Student: The target is a DUF1858 domain-containing protein from Clostridia: MLIQSNMTLLSIVGEYPQTESVFREYDDVVGDCLLCKNLFDTVEFVSKEYPIDEEDLLCKLNEAVEKDVPQDF

The starting nanobody, numbered sequentially along its chain, is: QVQLVESGGGLVQAGGSLRLSCAASGIDLADANNGWYRQAPGKERELVAGIYKGDGRTYYADSVKGRFTISRDNAKNTVYLQMNSLKPEDTAVYYCAAVDVGYRLHIYWGQGTQVTVSS

Co-folded model of the target and the binder:
Amino acid sequence: MLIQSNMTLLSIVGEYPQTESVFREYDDVVGDCLLCKNLFDTVEFVSKEYPIDEEDLLCKLNEAVEKDVPQDF
Amino acid sequence: QVQLVESGGGLVQAGGSLRLSCAASGIDLADANNGWYRQAPGKERELVAGIYKGDGRTYYADSVKGRFTISRDNAKNTVYLQMNSLKPEDTAVYYCAAVDVGYRLHIYWGQGTQVTVSS
């Protein structure tokens, strides 16, 4: 998988902008803006800090990257 | 529009210190999460230090903890990286970043400043 648990949220959204929408799905669970408050934290860290399933988050992130394979332009 | 200008890089002996500055225009750094990245030859860009908007909570990569300090001067719209006890492995181009999360995330990058640490 391209996205791993030791990567920071910033490195993920910086490399794969399409992952922004995945992180925003978790704002309700966090009760705040996850990207605002935890931008420099790893996926592993936020999965321990909040009620977020690490494997589920990684799956959604990697699906977003793989799903965003460009169609013919 | 938005400009980030890094300064303070250069050549320094191992064990020495440098202070990097990142002056911003077109964006208020107080309203952004700010970071310093570095990229050594043949390596990917890595986050070295960060400072959050609002409360100013900080982040440091394990490789620089205790040696580097990030700070922000809102009156000067400038972010600093104080680098102490420099090692040859700190040699890299250092980039300032400003991240405006808002309703849609925007990342602004500086052009980079070279830091070279000789042994």
């Amino acid at each position: 998988m391209l996205i791993q648990s030791n990567m920071t949220l910033l490195s993920i959204v910086g490399e794969y902008p399409q992952t922004e929408s995945v992180f925003r799905e978790y704002d309700d669970v966090v009760g705040d803006c996850l990207l605002c408050k935890n931008l420099f934290d790893t996926v592993e860290f936020v999965s321990k800090e909040y009620p977020i399933d690490e494997e589920d988050l990684l799956c959604k992130l990697n699906e977003a990257v793989e799903k965003d394979v460009p169609q013919d332009f | 529009q938005v400009q980030l200008v890094e300064s303070g890089g250069g050549l320094v002996q191992a064990g020495g210190s440098l202070r990097l500055s990142c002056a911003a225009s077109g964006i208020d750094l107080a309203d952004a999460n700010n970071g310093w990245y570095r990229q050594a030859p043949g390596k990917e860009r890595e986050l070295v230090a960060g400072i959050y908007k609002g409360d100013g909570r900080t982040y440091y990569a394990d490789s620089v903890k205790g040696r580097f300090t990030i700070s922000r001067d809102n009156a000067k719209n400038t972010v600093y990286l104080q680098m102490n006890s420099l090692k040859p492995e700190d040699t890299a181009v250092y980039y300032c970043a400003a991240v405006d999360v808002g309703y849609r995330l925007h990342i602004y990058w500086g052009q980079g400043t070279q830091v070279t640490v000789s042994s």

Tutor: The structures and binding effects here, however plausible, are computed and not measured.

Student: Are valine in place of the binder's Ile51 and tyrosine in place of its Leu105 tolerated without loss of affinity?

Tutor: No, predicted affinity falls sharply. Leu105, in CDR3, rests against the target's helical Val13 and Glu20, while Ile51, in CDR2, only grazes target Phe40. The variant cannot be placed reliably on the target, so contacts cannot tell us which change is responsible. The starting design remains our template.

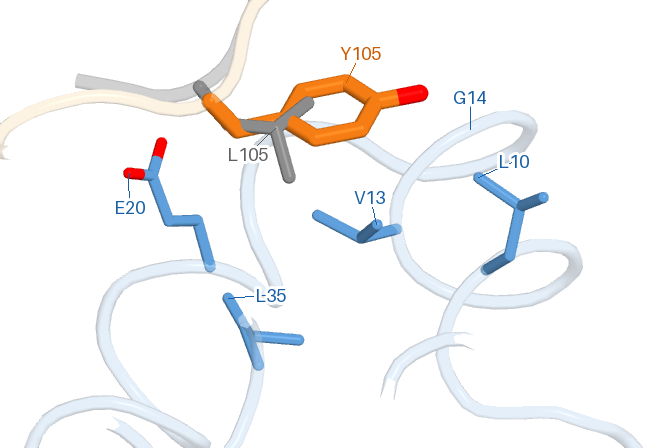
Tyrosine in place of Leu105 near target Val13 and Glu20, with the old side chain gray, the new one orange and target residues blue. These views use one predicted model apiece and draw its polar contacts as dashes; only those that persist from model to model count as bonds in the text.

Student: Do isoleucine in place of Tyr59 and leucine in place of Gly102 render the binder less effective?

Tutor: Yes, it is predicted to be less effective. Position 59 in CDR2 still meets target Phe40 and adds Asp41, but the CDR3 backbone at 101 and 102 loses its hydrogen bonds to target Arg24. Glycine may permit a loop shape that leucine disfavors, though neither change is tested alone.

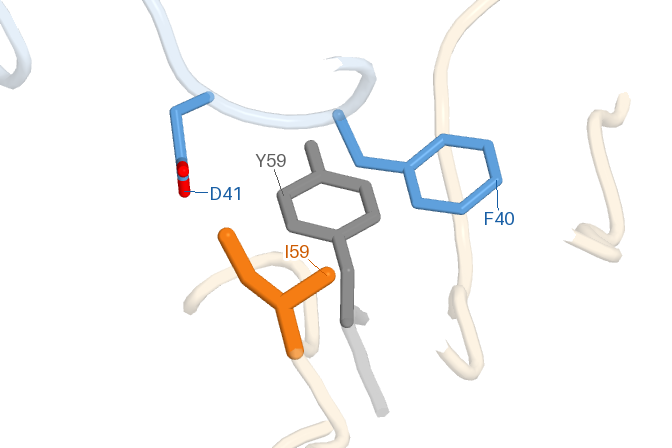
Isoleucine in place of Tyr59, beside target Phe40 and Asp41.

Student: With histidine in place of Arg104 and phenylalanine in place of Leu105, would binding suffer?

Tutor: No, it is expected to hold about steady, and the template stays. Position 104 is peripheral with either residue. Phe105 keeps leucine's contacts, including a backbone hydrogen bond to target Glu20, and reaches target Leu39, so there appears to be room for a ring.

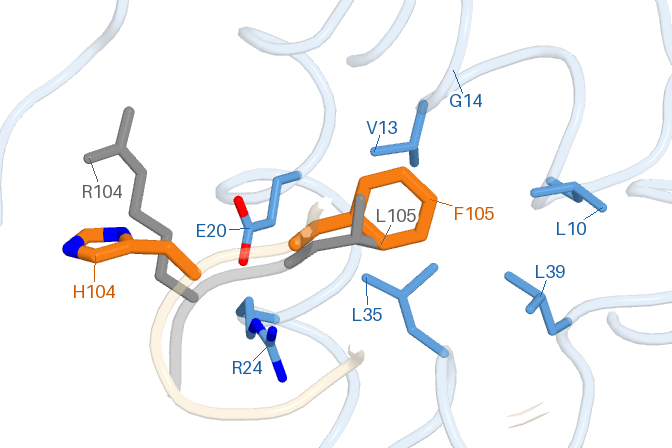
Phenylalanine in place of Leu105 and histidine in place of Arg104, near target Val13, Glu20, Arg24 and Leu39.

Student: Are tryptophan in place of Tyr59 and phenylalanine in place of Leu105 tolerated without loss of affinity?

Tutor: Yes, and predicted affinity even improves, so both enter the template. Trp59 lies against target Phe40, Phe105 adds target Leu10, and the binder's Lys53 now meets target Cys36. Phe105 brought no net gain alongside His104, which hints that tryptophan's broader ring matters, without proving it.

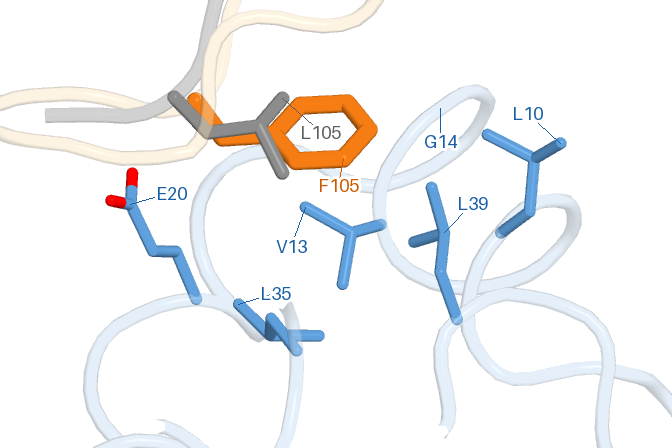
Phenylalanine in place of Leu105, among target Leu10, Val13 and Glu20.

Student: Do aspartate in place of Arg104 and alanine in place of Phe105 make the binder less effective?

Tutor: Yes, far less effective in the prediction, with no dependable bound arrangement. Alanine removes the ring that covered target Leu10 and Val13, and aspartate puts a negative charge near target Glu20. Lost packing and repulsion are both plausible causes.

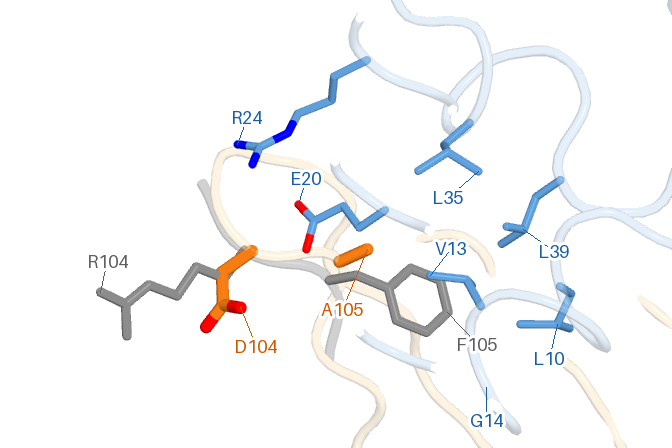
Alanine in place of Phe105 and aspartate in place of Arg104, near target Leu10, Val13 and Glu20.

Student: If we had isoleucine in place of Val99, would binding suffer?

Tutor: No, modelled binding actually improves, and Ile99 is carried forward. Both side chains at this CDR3 position touch target Leu10 and Leu39, and isoleucine's extra carbon probably fills that hydrophobic space better. The gain comes even though the binder's framework Tyr37 loses touch with target Leu10.

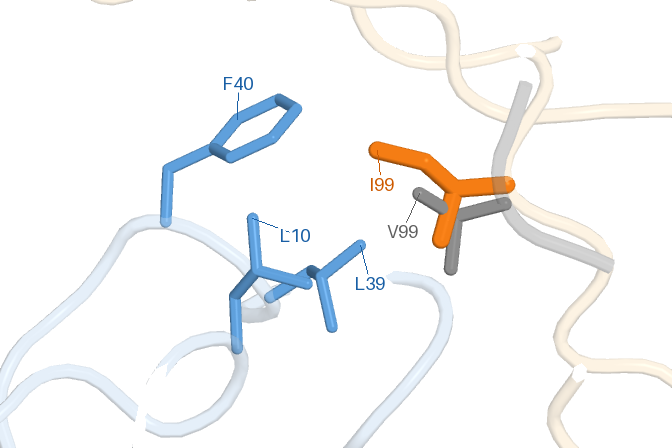
Isoleucine in place of Val99, beside target Leu10, Leu39 and Phe40.

Student: Can the binder take glutamate in place of Gly50 and tyrosine in place of Phe105 without losing affinity?

Tutor: No, the predicted loss is large, and no trustworthy complex emerges. Gly50 in CDR2 skims target Phe40, where a long, charged side chain may not fit. Tyrosine adds a hydroxyl to a ring nestled against target Leu10, Val13, Gly14 and Glu20. Either change could be responsible.

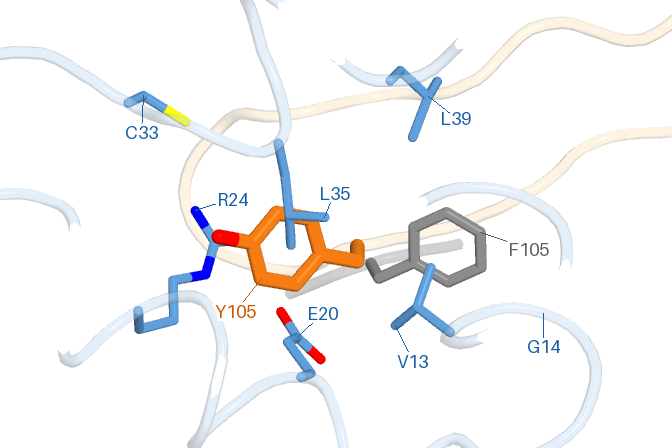
Tyrosine in place of Phe105, overlaid on the template's pose near target Val13, Gly14 and Glu20.

Student: Do threonine in place of Val101 and arginine in place of Tyr103 render the binder less effective?

Tutor: No, it is computed to be more effective, and both CDR3 changes join the template. Thr101, shaped much like valine, keeps the packing against target Leu35, Cys36 and Leu39 and the backbone hydrogen bond to Arg24. Arg103, like tyrosine, only brushes target Glu20 and Arg24, and the binder's Asn33 and Tyr52 let go of target Cys36. These contacts do not explain the gain.

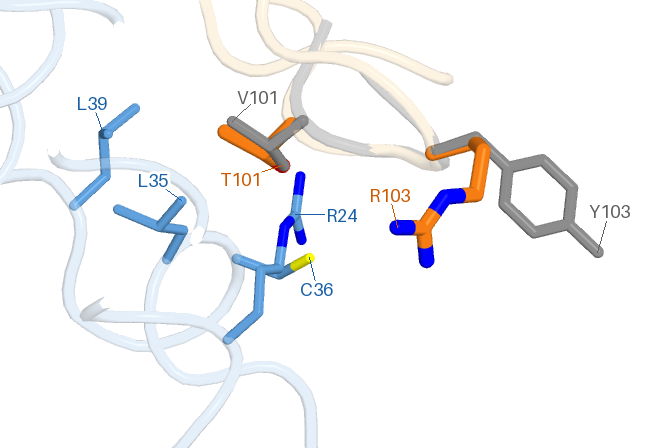
Threonine in place of Val101 and arginine in place of Tyr103, with target Arg24, Leu35, Cys36 and Leu39.

Student: With lysine in place of Arg57 and valine in place of Ile99, would binding suffer?

Tutor: Yes, predicted binding suffers. Arg57 in CDR2 hydrogen-bonds to the backbone of target Lys37, whereas lysine finds no lasting partner. Valine still touches target Leu10 and Leu39 but reverses an earlier gain, so both changes may contribute.

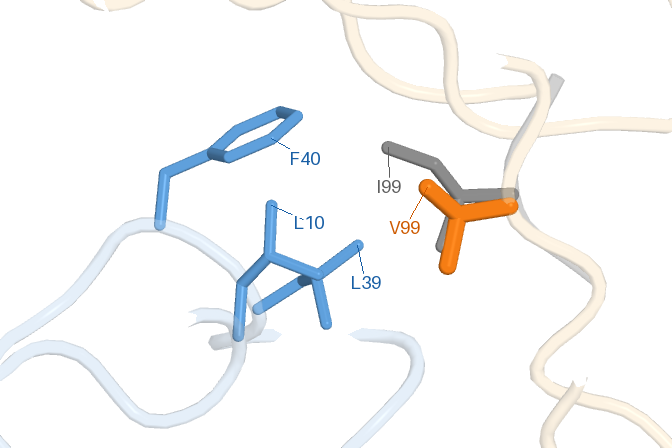
Valine in place of Ile99, beside target Leu10 and Leu39.

Student: Are tyrosine in place of Phe105 and leucine in place of Ile107 tolerated without loss of affinity?

Tutor: No, affinity is predicted to drop. Tyr105 keeps target Val13, Gly14 and Glu20 but loses Leu10, and position 107 gives up its faint contact with that same leucine. New contacts from the binder's Asn33 and Lys53 to target Cys36 do not appear to compensate. Tyr105 has now fared poorly with different companions, suggesting its hydroxyl is unwelcome, though it is never isolated.

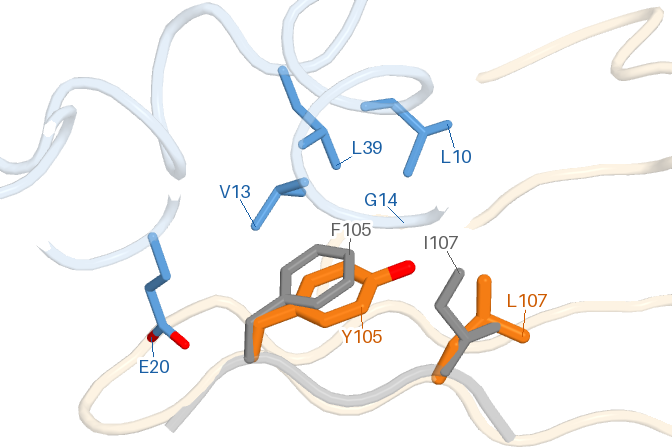
Tyrosine in place of Phe105 and leucine in place of Ile107, near target Leu10, Val13 and Gly14.

Student: Do valine in place of Ile51 and aspartate in place of Gly102 leave the binder less effective?

Tutor: No, it is about equally effective as modelled, and the template is unchanged. Val51 stays at the fringe of target Phe40. Asp102 loses glycine's backbone hydrogen bond to target Arg24, so that particular bond seems dispensable. Valine's apparent harmlessness also points toward Tyr105 as the problem in the first variant.

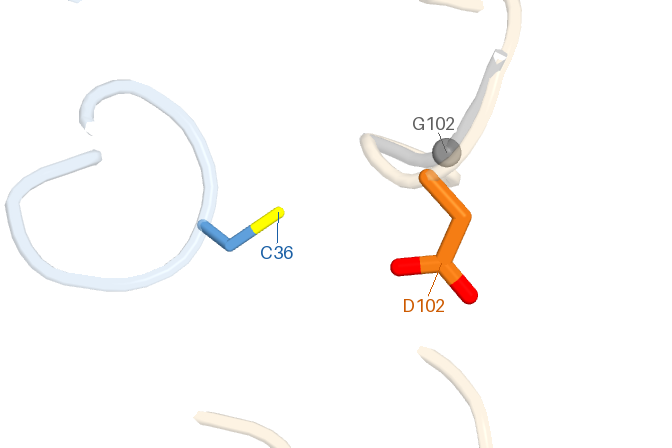
Aspartate in place of Gly102, near target Cys36.

Student: If we had asparagine in place of Gly50 and arginine in place of Thr101, would binding suffer?

Tutor: Yes, predicted binding suffers badly, and the binder's placement becomes uncertain. Arginine may be too long for threonine's niche against target Leu35, Cys36 and Leu39. Asparagine could also crowd the space near target Phe40, as glutamate may have done.

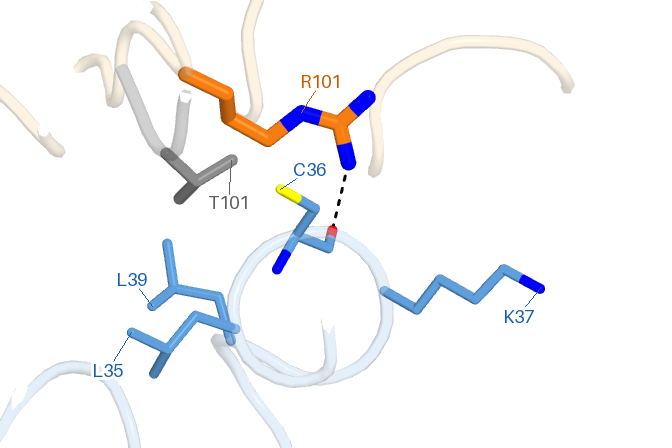
Arginine in place of Thr101, near target Leu35, Cys36 and Leu39.

Student: Is affinity preserved with arginine in place of Tyr52 and asparagine in place of Arg103?

Tutor: No, computed affinity is lost. Tyr52 in CDR2 lies along the target from Lys37 to Phe40 and hydrogen-bonds to the backbone of Leu39 and Phe40. Arginine offers only a bond to the target's Lys37 backbone, which the binder's Arg57 abandons for a salt bridge with target Asp41. Position 103 stays marginal, so losing tyrosine is the likelier cause.

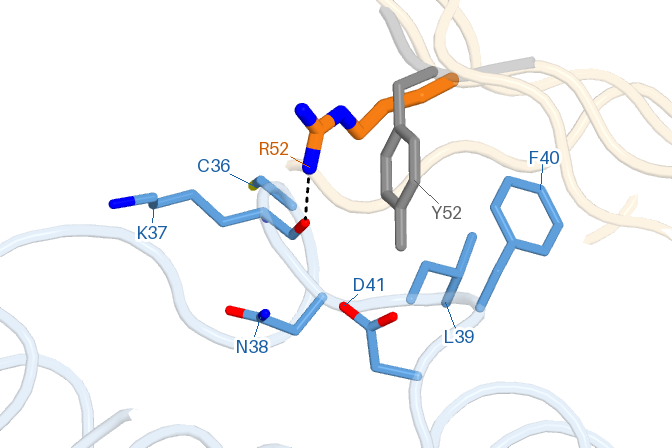
Arginine in place of Tyr52, along target Cys36 through Asp41.

Student: Do tryptophan in place of Ile51 and valine in place of Gly54 render the binder less effective?

Tutor: No, it is predicted to be more effective, and this becomes the template. Gly54 in CDR2 had no stable contact, while valine reaches target Cys36. Trp51 still only grazes target Phe40. The added nonpolar contact is a reasonable explanation, although tryptophan could help by shaping the loop.

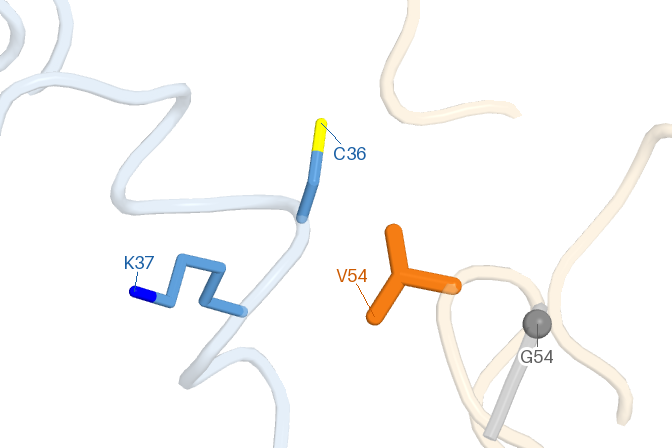
Valine in place of Gly54, beside target Cys36 and Lys37.

Student: With alanine in place of Tyr52 and asparagine in place of Thr101, would binding suffer?

Tutor: Yes, it is expected to suffer greatly. Ala52 retains only target Phe40. Asn101 trades threonine's packing and its bond to target Arg24 for a hydrogen bond to the target's Leu35 backbone, and Val54 leaves target Cys36. Both loops seem to loosen, despite a new salt bridge from Arg57 to target Asp41.

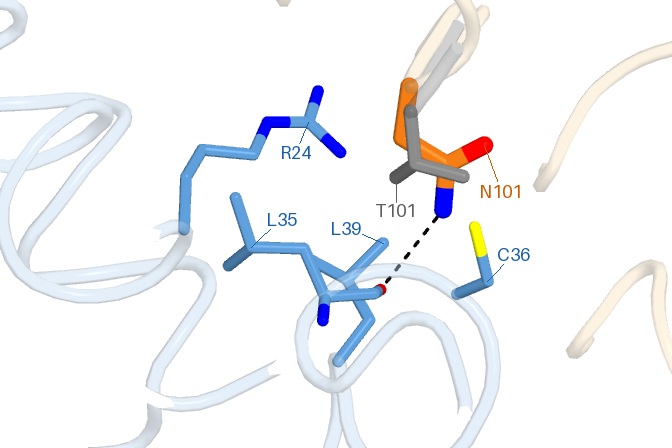
Asparagine in place of Thr101, with target Arg24, Leu35, Cys36 and Leu39.

Student: Are aspartate in place of the binder's Asn33 and arginine in place of Gly102 tolerated without loss of affinity?

Tutor: No, predicted affinity declines. Position 33 in CDR1 still touches target Leu39, but now brings a charge to that nonpolar side chain. Arg102 loses the backbone bond to target Arg24 and may repel it. Since Asp102 lost that bond without evident cost, unfavorable charge is the more plausible reason.

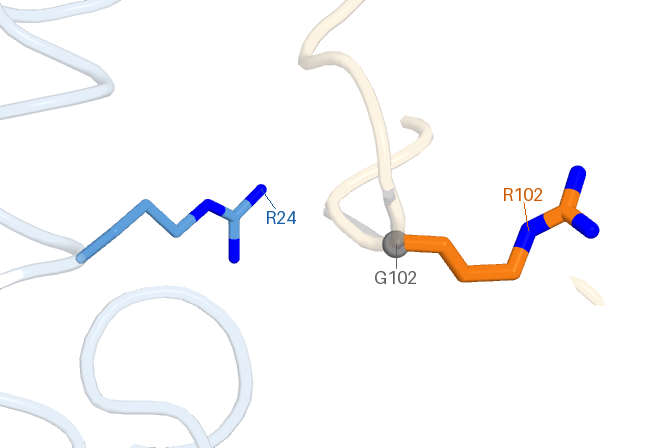
Arginine in place of Gly102, near target Arg24.

Student: Does tyrosine in place of Thr101 make the binder less effective?

Tutor: Yes, far less effective by prediction. Tyrosine touches target Leu35 and Cys36 and bonds to the Leu35 backbone, but loses Leu39, and neither 101 nor 102 still bonds to target Arg24. The bulky ring probably pushes this stretch of CDR3 out of position.

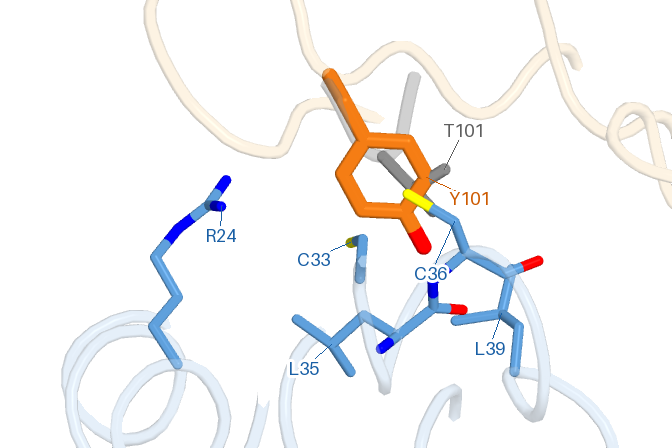
Tyrosine in place of Thr101, among target Arg24, Leu35, Cys36 and Leu39.

Student: If the binder had leucine in place of Asn33 and lysine in place of Arg104, would binding suffer?

Tutor: Yes, modelled binding suffers severely. Leu33 keeps target Leu39 and adds Phe40, Lys104 remains peripheral, and Val54 slips off target Cys36. Such modest shifts do not account for so large a drop.

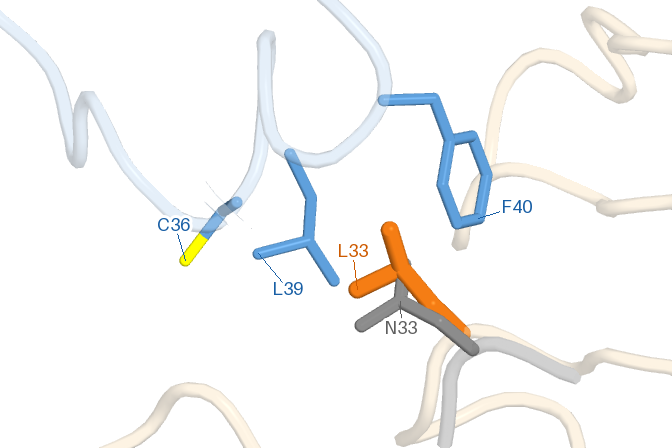
Leucine in place of Asn33, near target Cys36, Leu39 and Phe40.

Student: Which design comes out best overall?

Tutor: The template carrying Trp51, Val54, Trp59, Ile99, Thr101, Arg103 and Phe105. It is predicted to bind far better than the starting design, with a confidently modelled interface. Its sequence is: QVQLVESGGGLVQAGGSLRLSCAASGIDLADANNGWYRQAPGKERELVAGWYKVDGRTWYADSVKGRFTISRDNAKNTVYLQMNSLKPEDTAVYYCAAIDTGRRFHIYWGQGTQVTVSS

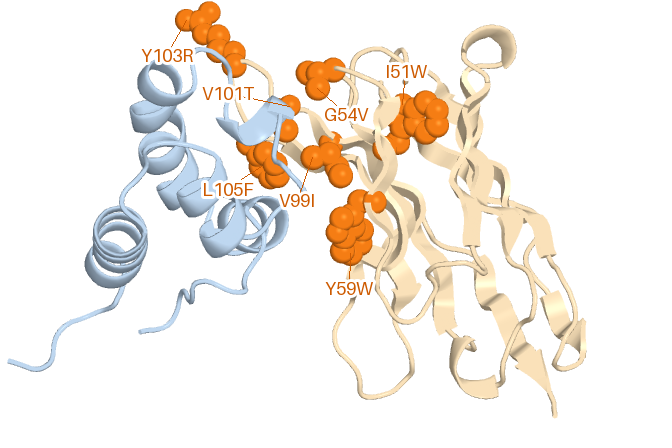
The whole final complex, with the target pale blue, the binder pale orange and side chains that differ from the start as orange spheres.

Student: What does this target want from a binder?

Tutor: The predictions favor close, largely nonpolar packing, supported by hydrogen bonds involving backbone atoms. Along the target's Cys36 to Phe40, they favor a CDR2 with tyrosine at 52 to pack and bond, arginine at 57 to reach the backbone, a broad aromatic ring at 59 and probably valine at 54. In CDR3, they favor isoleucine at 99 against target Leu10 and Leu39, a small branched residue at 101 whose backbone can reach target Arg24, and phenylalanine at 105 against target Leu10, Val13 and Gly14.

They disfavor bulk at 101, most clearly tyrosine. Variants that replace the binder's Asn33, Gly50 or Tyr52, or carry tyrosine or alanine at 105 or leucine or arginine at 102, also fare poorly, though those warnings rest on paired changes and are less certain.